# Designing a nanobody against a clostridial M28 peptidase domain

How can a small antibody grip a surface of mixed charge and exposed backbone? On this peptidase M28 domain-containing protein from Clostridia, basic and acidic side chains lie close together, and a binder must repay the cost of stripping water from them. Target and binder are modelled together, so every structure and binding outcome here is a prediction.

Target sequence: MLVAHADTVWDKYYSSDPWKAYFEEKNMMHRIHRISIDGNIIRQGGSDVWGIGADDRAGCAMLWLLRKSGHSLLVTDGEEHGQIGAHFLMSNYPDIAEEINEHNYMIQLDRRNGNDYKTYSLPVTDEFRDYIESQTSFVDAGRTSRTDIVVLCRKICGVNFSVGYCNEHTGDEYLNIDHWLNTYNTVKSLLEKEQPRFPLKTFE

Starting nanobody: QVQLVESGGGLVQVGGSLRLSCVVSGSVDKILDSGWYRQAPGKRREMVADIDKGGGTFYAGSVKGRFTISRDNAKKTSYLQMNNVKPEDTGVYYCRLDSSGGYWGQGTQVTVSS

Predicted starting complex, target first:
């Protein structure tokens, strides 16, 4: 199962007045949004204080390109605001929460850098880590912090892959195209194979 | 150019202690996460301990209660205190830095002898 989030840190959650929230987002869209491509790097080309939205629209682009793979796709909202969308799904749609945890494992496409993976606080197995490292060029980036898979994975292993963005949440945000493409090709290759099921580690 | 240099590795007796240091040189804007990893011959590199920007820590189950990660942001240095070492702690120890990119040190050998 593939996961990415559609929101950015600059998105506003509108109040009970949807026209007011829409109008505020539209006013932000009045700024000139330029991109600059320098070799393999995509970054903001203007003087705006906003990033290019690579966190996590880089992941969303991969989901779009892989939409015909036959694998399940999930696009969340509110990841940048404490995984609100993932929490809402798990609390309010127990049938969907069960269905996503019947998958073999979960890949989130929402990590910075180009060559690492992270499992956060999920109690994944050594077999799962061995599998990921045997199938990818990615190295383990640790266990700290949180993201959507921490909320979504209850029974299955989950992993977050680097998608090539850096300096996220700032105006200096950039996307490395070679890193993005390496992750895309890695995931595409994984999805062409029969996937083993990886349950989470059980404690006693 | 960012470089990470590990030091403090070497030979240590079973049950002994060792302190590893990782010094960051070059231009680094912000340190987000720091970590220590190890690799035994023929095995994958595994996370031993990490520490986030807020000081939150995580340890591999095999080292919890024996190893302590810490950092000194003023000195741009990460530490791994290794206590009550075991033969299975033998390997090359790498420090990792997550900043505006992911950076690795060259590694330092730790050998636990009986």

Numbering is sequential along each chain, rather than by an antibody scheme. Residues mentioned from 111 upward are the target's, and lower numbers are the binder's. Each candidate mutates the running best, initially the starting nanobody.

## Candidate 1

Problem: CDR2's Asp52 rests against target Thr144, while CDR3's Arg96 forms a salt bridge with Asp116 and lies near Ala141 and the like-charged Arg111. What happens with D52Q and R96L?

Solution: The candidate underperforms badly in silico, with no reliable binding pose. Losing the salt bridge may matter, but the mutations cannot be separated.

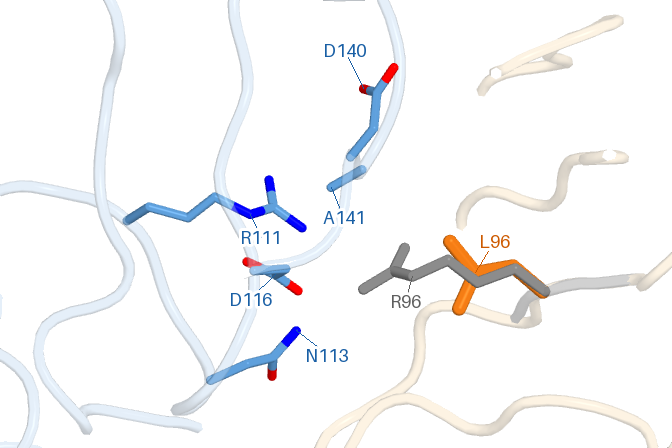
R96L overlaid on the earlier pose near Arg111 and Asp116, with the old side chain gray, the new orange and target residues blue. Throughout, dashed lines are the polar contacts of just the one model drawn; the discussion ignores those that don't recur across predictions.

## Candidate 2

Problem: Gly56 in CDR2 grazes target Thr144. What does G56N do?

Solution: The modelled interface improves, giving a new running best. Asn56 still only grazes Thr144. Binder Phe58 gains contact with Ser121 and Arg44 loses its bridge to Glu133, which leaves the gain unexplained.

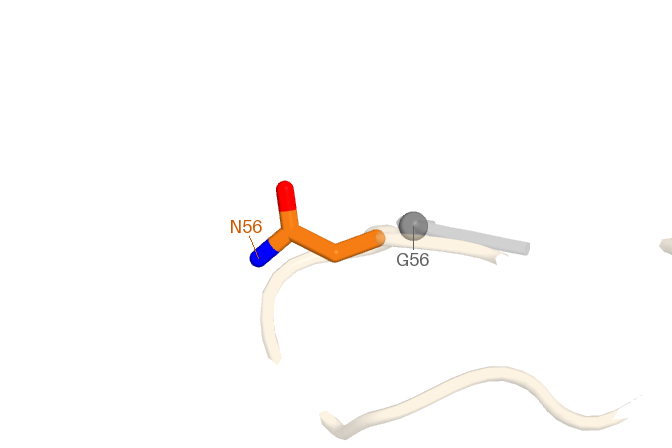
G56N, with no target residue near enough to draw.

## Candidate 3

Problem: In CDR1, Leu32 leans on target Arg112 and Asp33 pairs with Lys118. CDR2's Asp50 hydrogen-bonds to Thr144 and the Arg143–Thr144 backbone. How do L32A, D33N and D50N fare?

Solution: The modelled interface deteriorates sharply, and no dependable pose emerges. Reduced packing or either lost charge could be responsible.

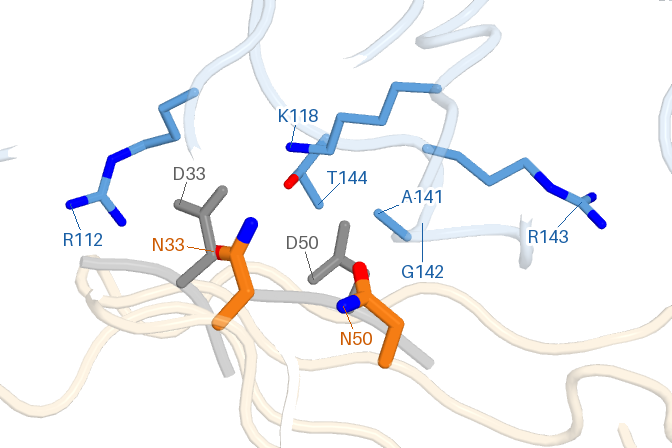
D50N and D33N near target Lys118, Arg143 and Thr144.

## Candidate 4

Problem: Asp33 and Asp50 hold those same partners, and CDR3's Gly102 brushes target Asn113. What about D33N, D50Q and G102R?

Solution: This combination heavily underperforms in silico, leaving the pose uncertain. Removing acids and adding arginine plausibly suits the nearby basic residues poorly.

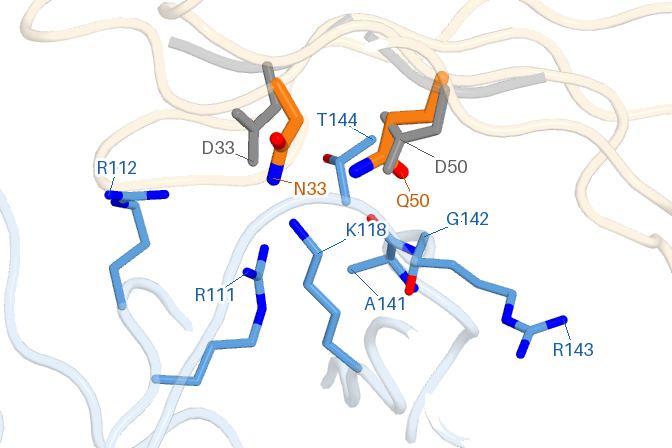
D50Q and D33N overlaid on the earlier pose near Lys118, Arg143 and Thr144.

## Candidate 5

Problem: G102V alone adds a branched side chain where the binder skims target Asn113. What follows?

Solution: The modelled interface deteriorates, even though Val102 now sits against Asn113. Glycine's small size or flexibility may suit this spot better.

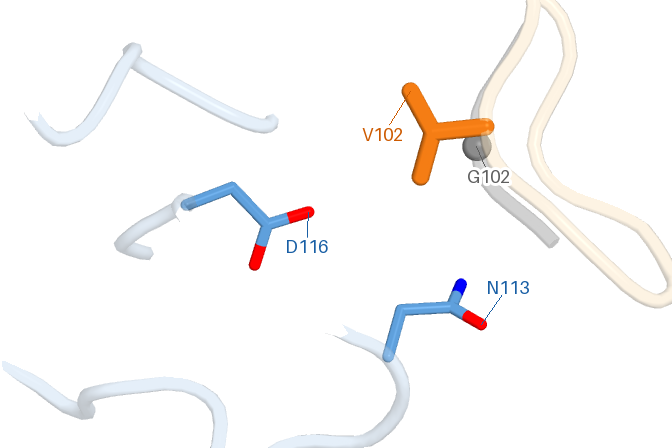
G102V beside target Asn113 and Asp116.

## Candidate 6

Problem: CDR1's Ser34 has no lasting target contact, and CDR2's Phe58 lies against Ser121 and Arg143. CDR3's Asp98 bridges to Arg111 and Arg112 and hydrogen-bonds to Asn113. What do S34M, F58G and D98E bring?

Solution: The trio outperforms the running best in silico and replaces it. Glu98 keeps both bridges but loses the Asn113 bond and approaches the like-charged Asp116. Met34 makes no lasting contact, and Gly58 only skims the target. Binder Met47 and Asp50 now meet Gly142, perhaps reflecting a better fit, but no single mutation earns the credit.

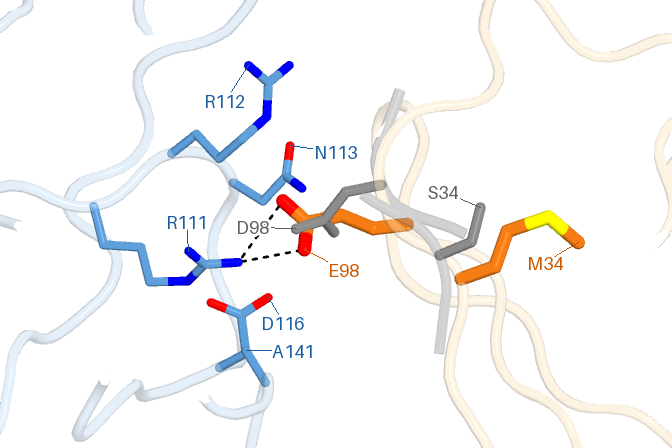
D98E and S34M, with target Arg111, Arg112 and Asp116.

## Candidate 7

Problem: Asp50 hydrogen-bonds to the target's Arg143–Thr144 stretch, and CDR2's Thr57 grazes Thr144. How do D50H and T57H compare?

Solution: They underperform severely in silico, without a trustworthy pose. A bulky, mostly neutral ring probably cannot reproduce the carboxylate's bonds.

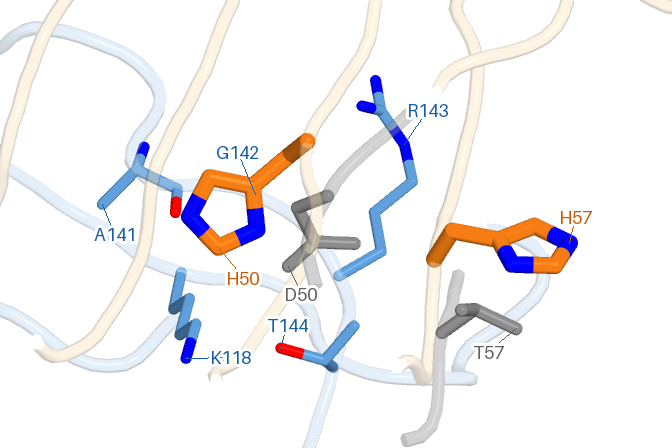
D50H and T57H near target Gly142, Arg143 and Thr144.

## Candidate 8

Problem: CDR1's Lys30 hydrogen-bonds to target Asn167, while Asp50 holds Arg143 and Thr144. What if K30H accompanies D50H?

Solution: The modelled interface deteriorates greatly, and no pose is convincing. D50H, shared with the previous candidate, is the likelier cause.

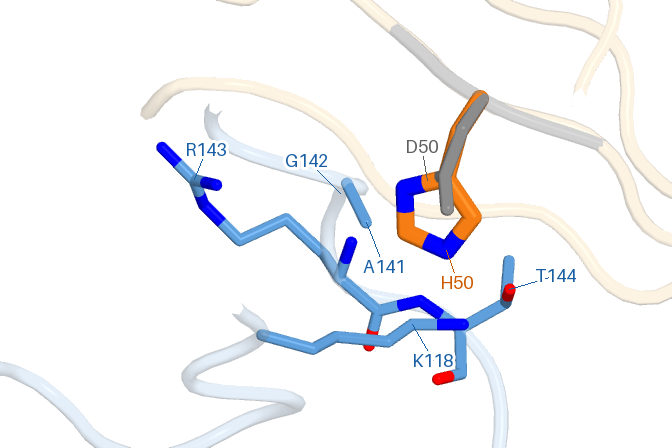
D50H overlaid on the earlier pose near Arg143 and Thr144.

## Candidate 9

Problem: Asp33 pairs with target Lys118, and CDR3's Ser100 lightly touches Asn113, Cys166 and Tyr174. What comes of D33N with S100A?

Solution: The candidate roughly ties in silico, so the running best stays. Asn33 trades the salt bridge for a hydrogen bond to Thr144, and Ala100 makes only glancing contacts. The bridge seems dispensable, unless S100A masks its loss.

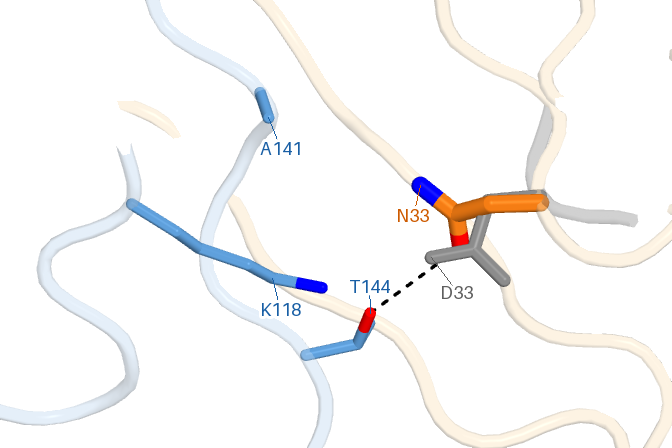
D33N with target Lys118, Ala141 and Thr144.

## Candidate 10

Problem: Asn56 grazes target Thr144, and Ser100 skims Asn113, Cys166 and Tyr174. What do the reversion N56G and S100N produce?

Solution: The modelled interface improves, and both mutations carry forward. Asn100 hydrogen-bonds to Arg112 and Asn167 and rests on Cys166, although Glu98 loses its bridge to Arg112. Gly56 remains peripheral. The amide, able to donate and accept hydrogen bonds, is the likelier contributor, but it is not tested alone.

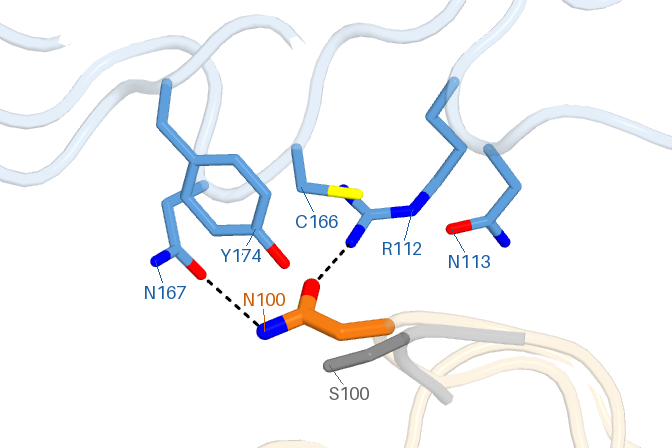
S100N among target Arg112, Cys166 and Asn167.

## Candidate 11

Problem: Leu32 leans on target Arg112, while Gly56 and Gly58 lie at the edge of the Arg143–Thr144 stretch. How do L32A, G56V and G58N fare?

Solution: In silico, they underperform by a wide margin. Asn58 reaches Arg143, but Ala32 and Val56 make no lasting contact. Losing leucine's cover over Arg112 is one possible cause.

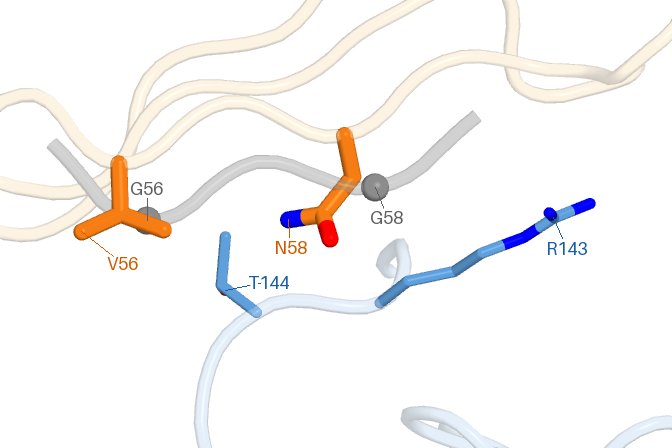
G58N and G56V near target Arg143 and Thr144.

## Candidate 12

Problem: CDR2's Tyr59 just reaches target Arg143. What does Y59Q do?

Solution: The modelled interface holds about level, and the mutation is not kept. Gln59 touches Arg143 just as lightly, suggesting that the ring contributes little.

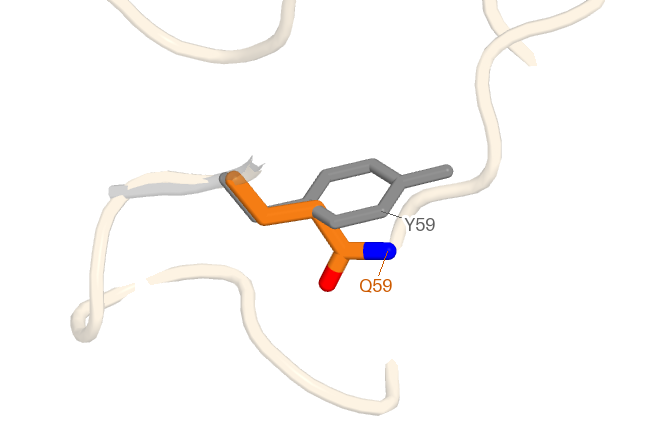
Y59Q, with no target residue within drawing range.

## Candidate 13

Problem: Asp33 bonds to target Lys118 and Thr144, and Asn100 to Arg112 and Asn167. What happens with the aromatic pair D33Y and N100F?

Solution: The modelled interface deteriorates drastically, with no credible pose. Either ring may crowd its polar surroundings, and phenylalanine cannot replace the amide's hydrogen bonds.

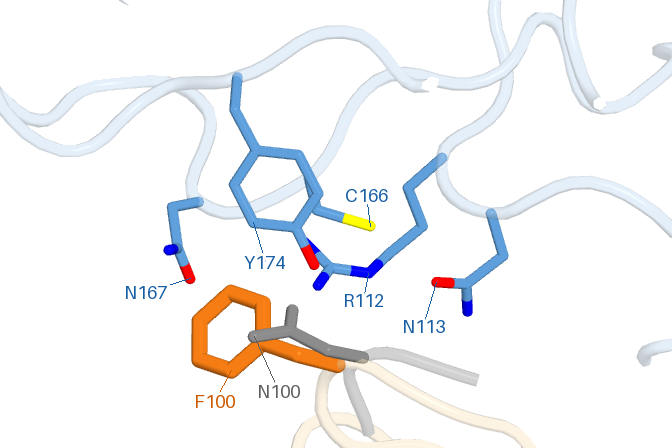
N100F overlaid on the earlier pose near Arg112, Cys166 and Asn167.

## Candidate 14

Problem: Arg96 forms a salt bridge with target Asp116. What is the effect of R96I alone?

Solution: It underperforms dramatically in silico and yields no reliable pose. Isoleucine presumably leaves Asp116 without a partner, as leucine would in Candidate 1.

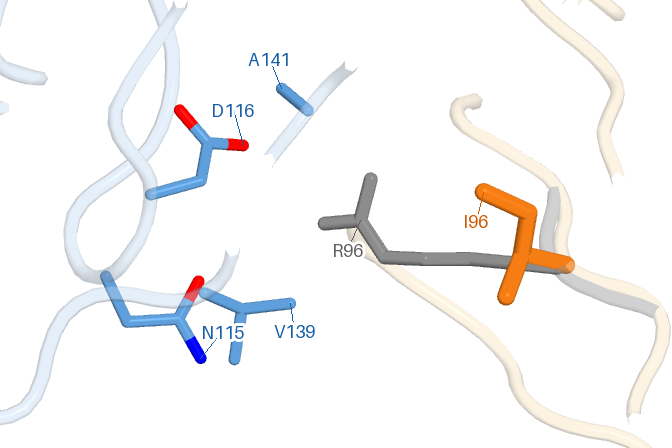
R96I overlaid on the earlier pose near Asp116, Val139 and Ala141.

## Candidate 15

Problem: Asp50 hydrogen-bonds to the target's Arg143–Thr144 stretch, and Asp52 rests on Thr144. What about D50L with D52K?

Solution: The modelled interface deteriorates steeply, and the pose is unresolved. Leucine's side chain cannot hydrogen-bond, and lysine adds positive charge near a basic loop, so either could be at fault.

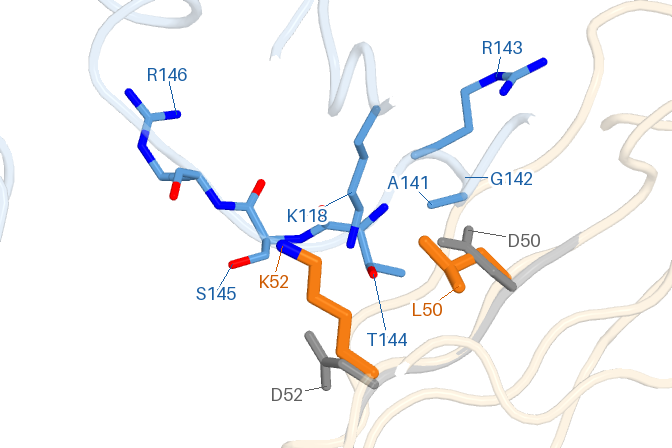
D50L and D52K overlaid on the earlier pose near Arg143, Thr144 and Arg146.

## Candidate 16

Problem: Gly58 skims target Arg143 and Thr144, and Arg96 pairs with Asp116. How do G58N and R96Q compare?

Solution: The pair greatly underperforms in silico. Asn58 settles against Arg143, but Gln96 has no lasting target contact, suggesting that polarity cannot replace arginine's reach and charge.

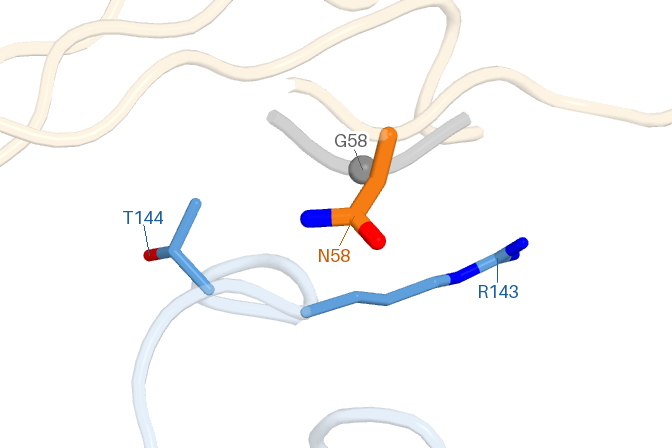
G58N beside target Arg143 and Thr144.

## Candidate 17

Problem: Asp50 lies against target Gly142, bonding to the Arg143–Thr144 backbone and Thr144's side chain. What does D50E, one methylene longer, do?

Solution: The modelled interface deteriorates substantially. Glu50 keeps the backbone bonds but loses the one to Thr144's side chain, and binder Met47 loses contact with Asp140 and Gly142. With charge conserved, geometry is the probable cause.

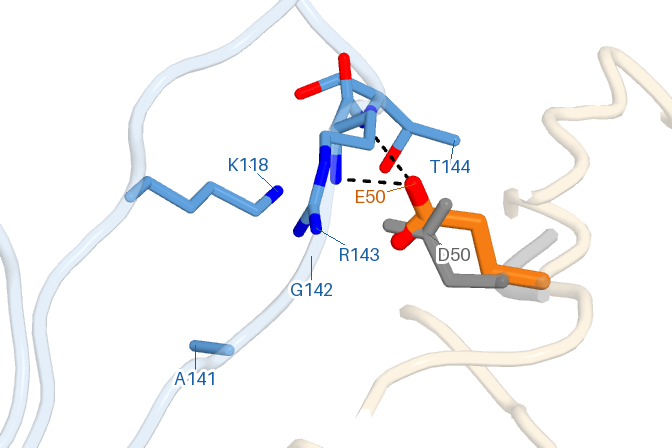
D50E beside target Gly142, Arg143 and Thr144.

## Candidate 18

Problem: Gly58 only brushes target Arg143 and Thr144. What does G58N do by itself?

Solution: It performs about equally in silico and is not kept. Asn58 rests on Arg143 without evident benefit. This points to R96Q in Candidate 16, and to L32A or G56V in Candidate 11.

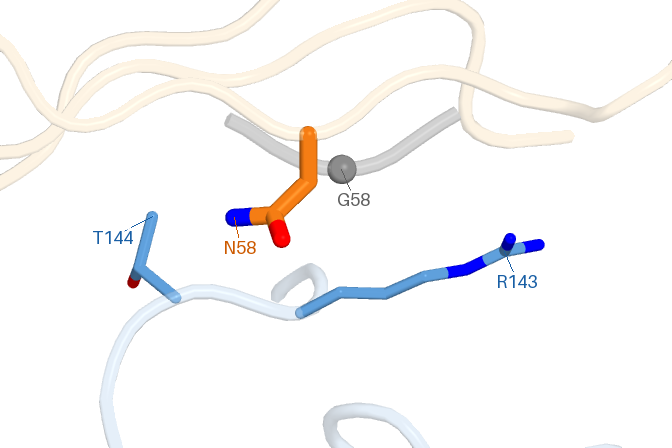
G58N alone, near target Arg143 and Thr144.

## What the target wants

Candidate 10 is the overall best, carrying S34M, F58G, D98E and S100N. It far outperforms the starting nanobody in silico, with a confidently modelled interface.

Final sequence: QVQLVESGGGLVQVGGSLRLSCVVSGSVDKILDMGWYRQAPGKRREMVADIDKGGGTGYAGSVKGRFTISRDNAKKTSYLQMNNVKPEDTGVYYCRLESNGGYWGQGTQVTVSS

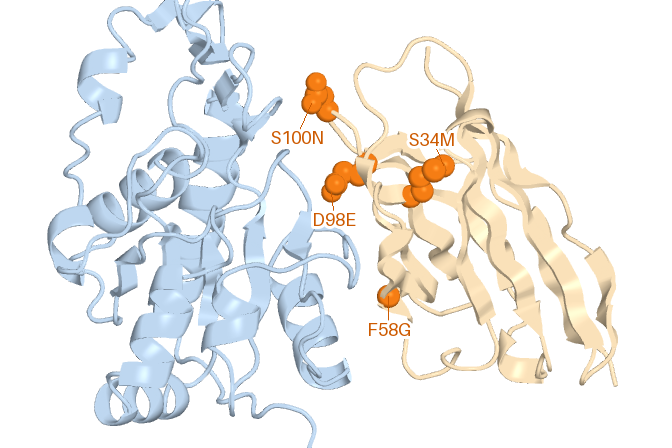
The final complex, with the target pale blue, the binder pale orange and changed side chains as orange spheres.

The predictions most clearly favor two binder residues: a short acid, Asp50, against the target's Arg143–Thr144 stretch, and a long cation, Arg96, opposite Asp116. More tentatively, they favor an acid at position 98 facing Arg111, an amide at 100 linking Arg112 and Asn167, and leucine at 32 against Arg112.

Framework residues Tyr37, Met47 and Trp104 cover the target's Val139–Arg143 stretch, and Arg44 pairs with Glu133, though none is tested by mutation. Position 59 tolerates glutamine, 58 tolerates asparagine, and 33 appears to accept asparagine too.

The predictions argue against lengthening or neutralizing Asp50, removing Arg96's charge, replacing Gly102 with a bulky residue, or placing aromatic rings at both 33 and 100. On this surface, well-placed polar groups appear to count for more than added contact.